Engineer: The target is the small ribosomal subunit protein uS10 domain-containing protein from Apansporoblastina, possibly one domain of it: MSTVVDKKEEIPTIDLGEVRNITITLSGTDRKIMNKFSKEFYDFIQKFDPSAKEPVILPTAEAVFTTRKSPCGNGTATFSKHTLRVFQRKFDLTAHDKNITRVAEFLKNSTIDAQLKVNF

The starting antibody Fv, numbered sequentially along each chain, is: VH: EVQLQQSGAELVRAGSSVKMSCKASGYTFTKYFMNWVKQRPGQGLEWIGYIYPGNGNTKYNEKFKGKTTLTVDKSSSTAYMQLRSLTSEDSAVYFCARSYGPYIAGMLLYWGQGTTLTVSS VL: DISMTQGTSSLSARLGDRVTISCRASQDIRDDLNWYQQKPDGTVSLLIYYAKHLKSGVPSRFSGSGSGTDYSLTISTLEQEDIATYFCQQDYGLSTTFGGGTKLEIK

This is the structural model for those sequences.
Amino acid sequence: MSTVVDKKEEIPTIDLGEVRNITITLSGTDRKIMNKFSKEFYDFIQKFDPSAKEPVILPTAEAVFTTRKSPCGNGTATFSKHTLRVFQRKFDLTAHDKNITRVAEFLKNSTIDAQLKVNF
Amino acid sequence: EVQLQQSGAELVRAGSSVKMSCKASGYTFTKYFMNWVKQRPGQGLEWIGYIYPGNGNTKYNEKFKGKTTLTVDKSSSTAYMQLRSLTSEDSAVYFCARSYGPYIAGMLLYWGQGTTLTVSS
Amino acid sequence: DISMTQGTSSLSARLGDRVTISCRASQDIRDDLNWYQQKPDGTVSLLIYYAKHLKSGVPSRFSGSGSGTDYSLTISTLEQEDIATYFCQQDYGLSTTFGGGTKLEIK
């Protein structure tokens, strides 16, 4: 058996931090932008967690609200129906703290709303 | 001791394909990204892509999509790169390089000796 | 893609000189920059990672500095064995990219 000689091939001076399981939920109102960004983000996180699964496409959240067409009123109320659709994608990944910070920076530089949750 | 032993020099005809190998030893082959890098004579380094042997996932530089296919054989701890439709622009030295780990794909810690490809007309 | 520019493709210096090789990124890469040495025989090795951290076994005369878009590799006292081509590399973006390289020669 060889002795325990080496292990200087590692990067000894950088503390990557603890490995954590995190969930990232992306939300946005533009389906095209969401799909494009989700693909880019998935490609990005594979460099930190090569076993990361494809994102889960969550049900589209809808908010319906009405507004009165005439601000002054005229005896017959007329309303406009507006539908806000929120597209959501859920990502699960396992990564060191340093890489989680890099992921957060990537998300910060986008127009997509992102929630990051650490799973204990 | 980590070693990456690449296959020997290749002389091939334009229009054909070539498949070169990178045999890994001294570590758990499935736990680390294997990267490939191109260097044309007298020029700099150009990243081709990587493969994660644990699950076969690949990522390619856009310039090499359609030109290059990365594969692995886990039983022999060997990574392969196939280049197709060869032209004189493909004449270069090709390196395999192992990443630090699954969490740092692009830090290329161990390099093979390179495989010289010469494409003749 | 993030492009990496090494401002000098070739650099000559005398033994014992202080040598600085520059590298500029097309955008902020948050210190996610590595330096590689390619010896004349073609052998490539990692010197510096995360802009300034010296890989184990690399002589202490090598150092890295910079932040944001501008990075440098410095050899405090040039030695004969330092004849090589030096490449910077960013790994911040979706794809990793190398600088064009700086060939160091001793005069």

Analyst: All structures and binding changes here are computed predictions, not laboratory measurements.

Engineer: Are VH Phe33 to Val and VH Tyr50 to Leu bad news for binding?

Analyst: No, they are predicted to be good news, and both enter the working design. VH Val33 keeps the phenylalanine's contact with target Pro50 but leaves target Lys47. VH Leu50 loses the tyrosine's faint contacts with target Gln46 and Lys47. The binder shifts, bringing VH Tyr52 against target Ser51. Smaller side chains may allow a better seating, though neither substitution can be credited alone.

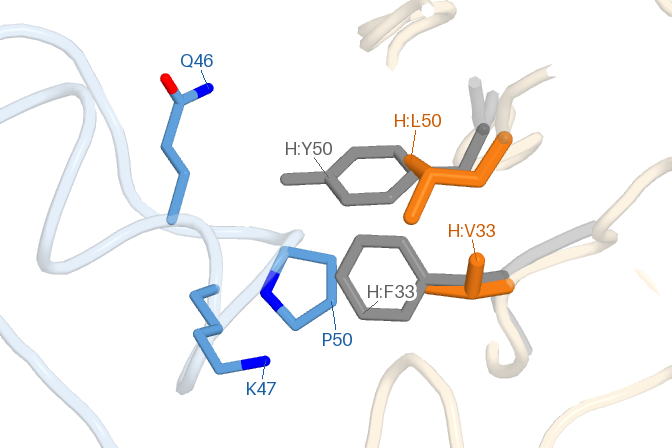
VH Phe33 to Val and Tyr50 to Leu, old side chains gray and new orange, with target Gln46, Lys47 and Pro50 in blue. Here and below, any dashes link polar atoms that lie close in one sampled model; the text counts only contacts that most of the models share.

Engineer: Tell me what VH Tyr32 to His, VH Ile104 to Asn and VL Asp91 to Glu do to affinity.

Analyst: They lower predicted affinity. VH Ile104 rests against target Pro12 and Leu16, a nonpolar patch that the polar asparagine only grazes. VL Glu91 keeps a backbone hydrogen bond to target Lys47 but loses the salt bridge, and VH His32 drops a marginal contact with target Asp6. The lost packing and charge pairing are plausible causes.

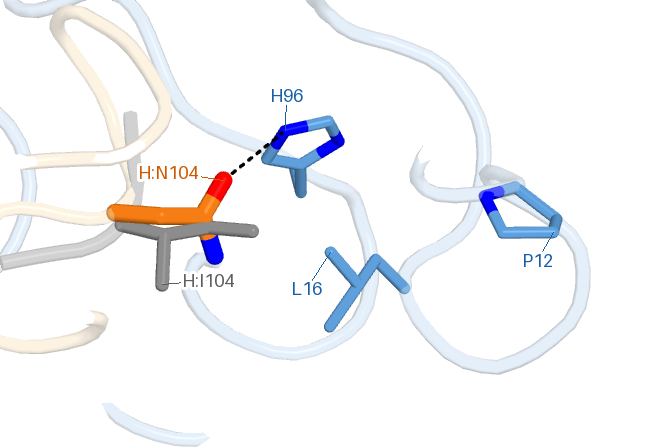
VH Ile104 to Asn, with target Pro12, Leu16 and His96.

Engineer: How would VH Tyr52 to Arg, VH Tyr100 to Phe and VL Leu94 to Pro change engagement?

Analyst: They greatly weaken modelled engagement, leaving no reliable placement for the binder. Beforehand, VH Tyr52 covers target Pro50 and Ser51, VH Tyr100 meets target Ile11 and Pro12, and VL Leu94 lies against target Phe44. With these separate patches altered together, the culprit is unclear.

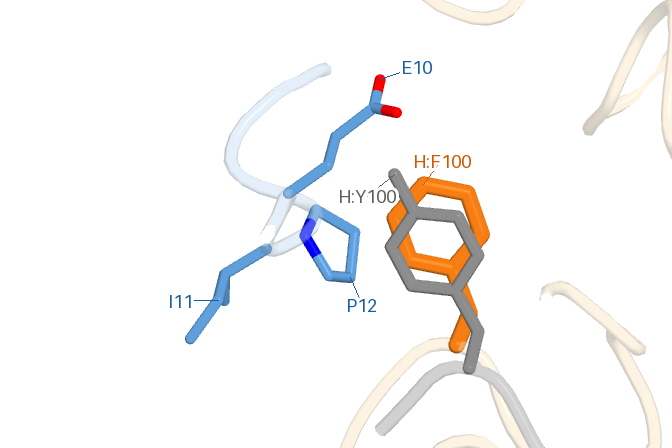
VH Tyr100 to Phe, with target Glu10, Ile11 and Pro12.

Engineer: Do VH Ala105 to Pro and VL Thr96 to Asp make the binder stick better?

Analyst: No, predicted binding stays roughly where it is, so neither is kept. VH Ala105 only brushes target Lys47, whereas proline sits against target Pro50. VL Asp96 forms a salt bridge with target Lys47 where threonine has no stable contact. These added contacts don't explain the flat result.

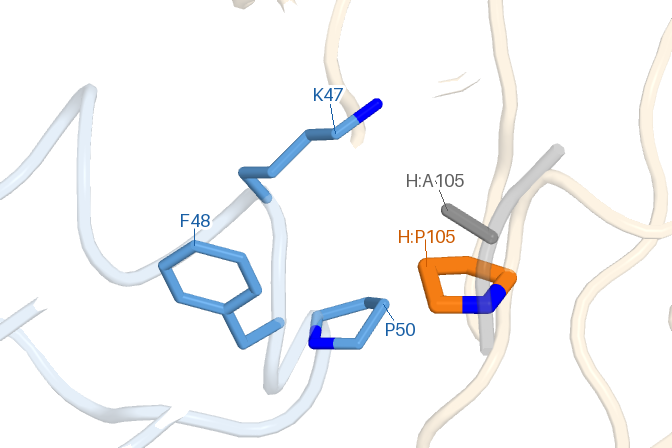
VH Ala105 to Pro, with target Lys47, Phe48 and Pro50.

Engineer: Are VH Tyr27 to Asp, VH Tyr103 to Ala and VL Tyr92 to Leu bad news?

Analyst: Yes, very bad news in the prediction, which no longer settles on a trustworthy complex. Alanine cannot span target Val19, Asp49 and Thr94 as VH Tyr103 does. VL Tyr92 lies along target Arg102 and hydrogen-bonds to it through the backbone, while VH Tyr27 merely skims target Val4 and Asp6. Losing the well-packed rings probably matters most.

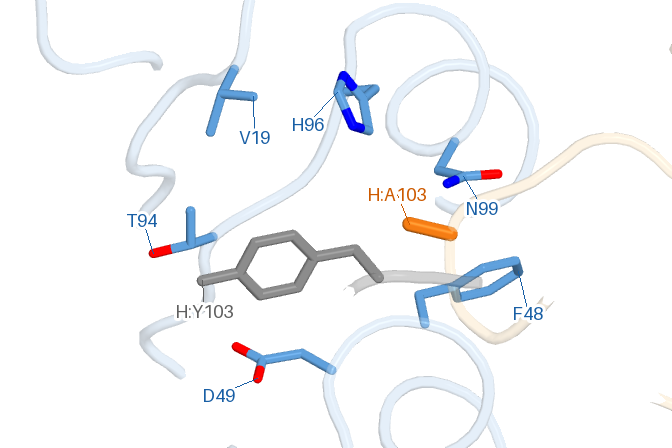
VH Tyr103 to Ala, with target residues including Val19, Asp49 and Thr94.

Engineer: What do VH Tyr27 to Asn, VH Lys31 to Ile and VH Tyr100 to Phe do to affinity?

Analyst: They sharply lower expected affinity, and the binder's position becomes uncertain. Isoleucine cannot reproduce the salt bridge from VH Lys31 to target Asp6. Both tyrosines also touch the target's N-terminal stretch, so the combination may loosen the hold on that acidic segment.

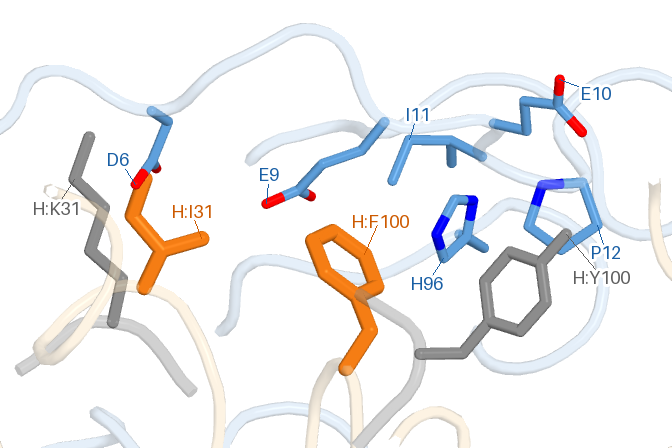
VH Tyr100 to Phe and Lys31 to Ile, overlaid on the working design's pose, with target residues including Asp6, Ile11 and Pro12.

Engineer: How would VH Leu50 to Tyr, VH Asn55 to Leu and VH Ala105 to Pro change engagement?

Analyst: They strengthen predicted engagement, and all join the working design. The restored VH Tyr50 now hydrogen-bonds to the backbone of target Gln46, and both it and VH Pro105 press against target Pro50. VH Leu55 reaches target Ser51 and Lys53, where asparagine makes only glancing contact with that loop. The binder shifts again, and VH Asn57 bonds to the backbone of target Ala52. Surrounding a nonpolar proline with rings may help.

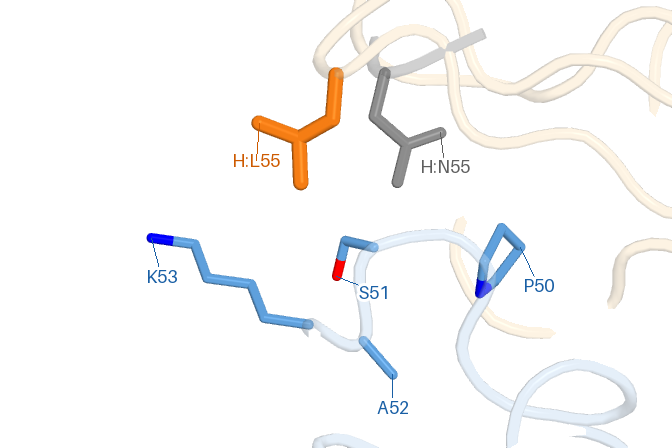
VH Asn55 to Leu, with target Pro50, Ser51, Ala52 and Lys53.

Engineer: Do VH Lys59 to His and VL Tyr92 to Arg make it stick better?

Analyst: No, computed binding gets worse. VH His59 still touches target Gln46 but lacks the lysine's salt bridge and hydrogen bond to target Asp43. VL Arg92 retains the contacts with target Arg102 while putting positive charge beside positive charge. Either electrostatic change could account for the decline.

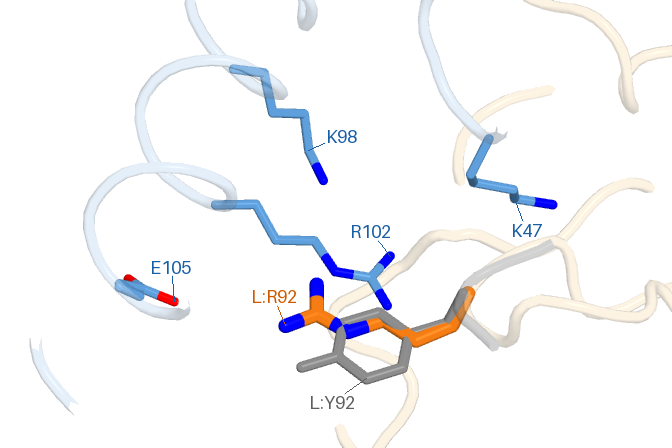
VL Tyr92 to Arg, with target Lys47, Lys98, Arg102 and Glu105.

Engineer: Are VH Met107 to Ile and VL Arg30 to Ser bad news?

Analyst: No, they are predicted to be neither good nor bad, and the working design stands. Neither residue at VH 107 makes lasting contact. VL Ser30 trades a salt bridge with target Glu105 for a light touch on target Lys98, suggesting that this bridge is dispensable.

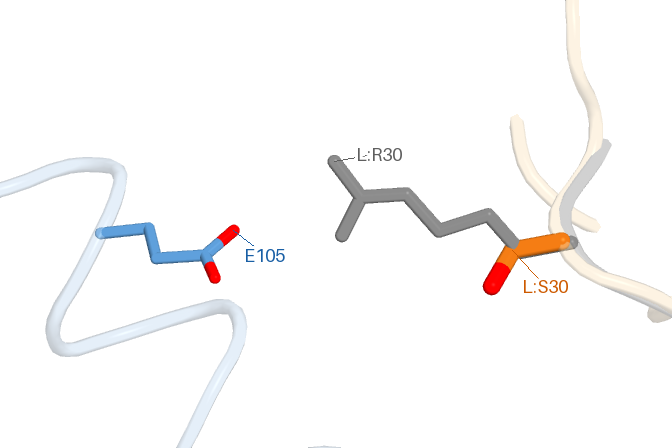
VL Arg30 to Ser, with target Glu105.

Engineer: Tell me what VH Tyr50 to Leu and VH Tyr103 to His do to affinity.

Analyst: They lower modelled affinity. VH Leu50 loses the bond to target Gln46 and most contact with target Pro50. VH His103 gains hydrogen bonds to target Asp49 and Thr94 but no longer covers target Val19. Leucine at VH 50 is part of the first step's gain, so either its effect depends on the surroundings or the histidine is responsible.

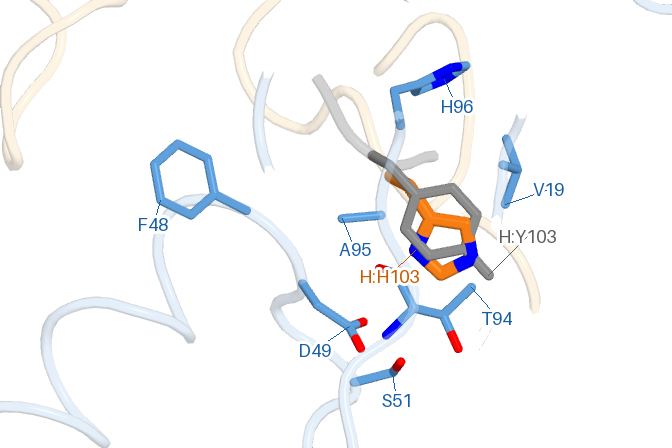
VH Tyr103 to His, with target residues including Val19, Asp49 and Thr94.

Engineer: How would VH Tyr32 to Thr, VH Lys59 to Asn and VL Tyr49 to His change engagement?

Analyst: They weaken it in the prediction. VH Thr32 loses the tyrosine's packing and hydrogen bond with target Glu9. VL His49 keeps target Pro12 and adds Ile14, but gives up a bond to the target's Thr13 backbone. VH Asn59 cannot form the salt bridge to target Asp43, whose loss again accompanies a decline.

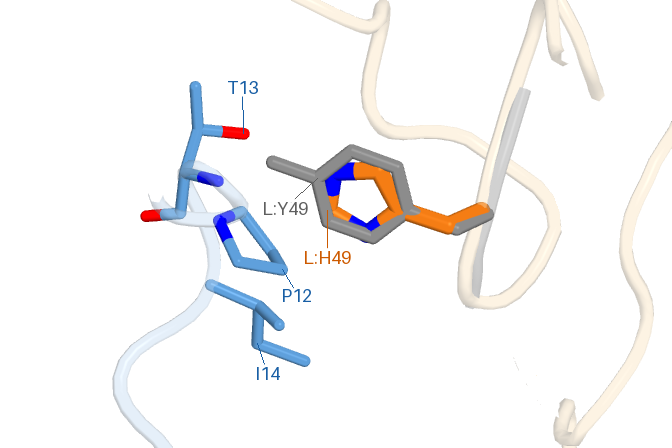
VL Tyr49 to His, with target Pro12, Thr13 and Ile14.

Engineer: Do VH Leu55 to Asn, VH Pro102 to Leu and VL Thr96 to Asp make it stick better?

Analyst: Yes, they improve predicted binding, and all are carried forward. VH Asn55 exchanges the leucine's packing for a hydrogen bond to the backbone of target Ser51. VH Leu102 settles against target Pro50, which the proline hardly reaches. VL Asp96 adds a salt bridge to target Lys47, although that bridge also appears in the neutral fourth step, so it may not suffice alone.

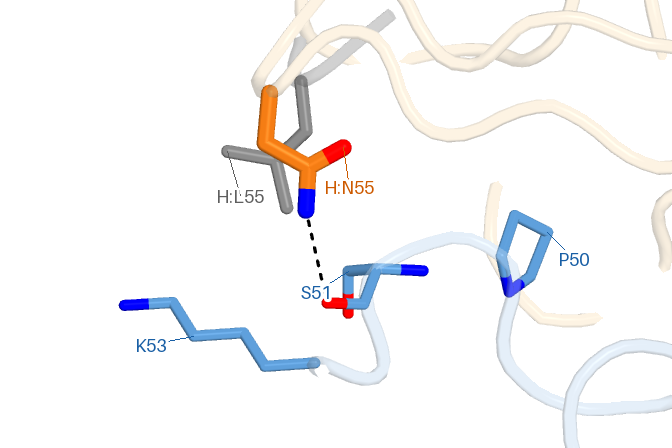
VH Leu55 to Asn, with target Pro50, Ser51 and Lys53.

Engineer: Are VH Thr28 to Ser and VL Asp91 to Asn bad news?

Analyst: No, expected binding is about the same, and neither is adopted. VH 28 has no stable contact either way. VL Asn91 keeps its backbone bond to target Lys47 without the salt bridge. Unlike in the second step, VL Asp96 is available to pair with that lysine, which may cushion the loss.

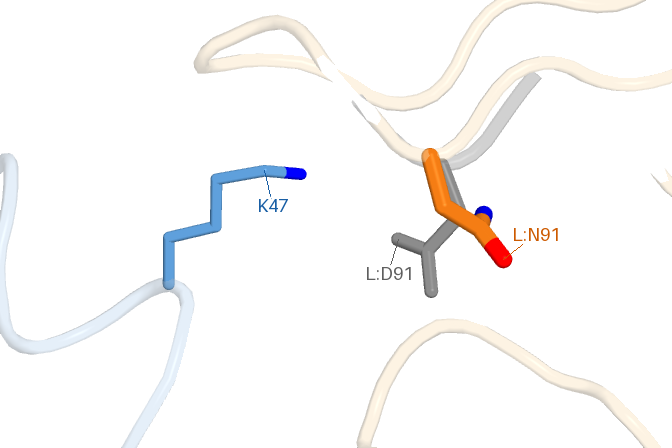
VL Asp91 to Asn, with target Lys47.

Engineer: What do VH Tyr100 to Phe and VH Leu102 to Pro do to affinity?

Analyst: They leave predicted affinity essentially unchanged, so the working design stays. VH Phe100 loses a hydrogen bond to the backbone of target Glu10 but lies along target Glu10, Ile11 and Pro12. VH Pro102 draws back from target Pro50. Phenylalanine is tolerated here, hinting that the earlier collapses involving it owe more to the accompanying substitutions, though the background differs.

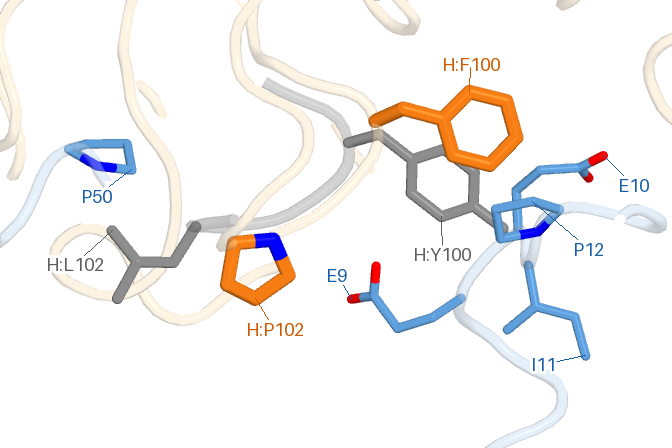
VH Tyr100 to Phe and Leu102 to Pro, with target Glu9 through Pro12 and Pro50.

Engineer: Which design is best overall?

Analyst: The one from the twelfth step, predicted to bind far better than the start. It differs by VH Val33, Leu102 and Pro105, and VL Asp96: VH: EVQLQQSGAELVRAGSSVKMSCKASGYTFTKYVMNWVKQRPGQGLEWIGYIYPGNGNTKYNEKFKGKTTLTVDKSSSTAYMQLRSLTSEDSAVYFCARSYGLYIPGMLLYWGQGTTLTVSS VL: DISMTQGTSSLSARLGDRVTISCRASQDIRDDLNWYQQKPDGTVSLLIYYAKHLKSGVPSRFSGSGSGTDYSLTISTLEQEDIATYFCQQDYGLSDTFGGGTKLEIK

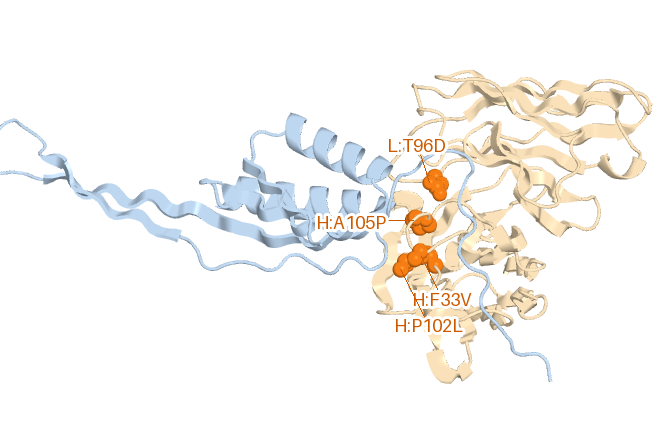
The final complex, target pale blue and binder pale orange, with side chains that differ from the start as orange spheres.

Engineer: What does this target want from a binder?

Analyst: The predictions favor nonpolar and aromatic side chains around target Pro50, supplied by VH Val33, Tyr50, Tyr52, Leu102 and Pro105, with VH Asn55 and Asn57 bonding to the nearby target backbone. They also favor bulky packing: VH Tyr103 on target Val19 and Thr94, VH Ile104 on target Pro12 and Leu16, VL Tyr92 on target Arg102, and VL Leu94 on target Phe44. Either tyrosine or phenylalanine appears to serve at VH 100. The favored charge pairs are VH Lys59 with target Asp43, and aspartate at VL 91 or 96 with target Lys47.

They disfavor shrinking those packing residues or making them more polar, placing positive charge beside target Arg102, and stripping several contacts from the target's acidic N-terminal stretch. Because the substitutions come in groups, each single-position preference remains an inference.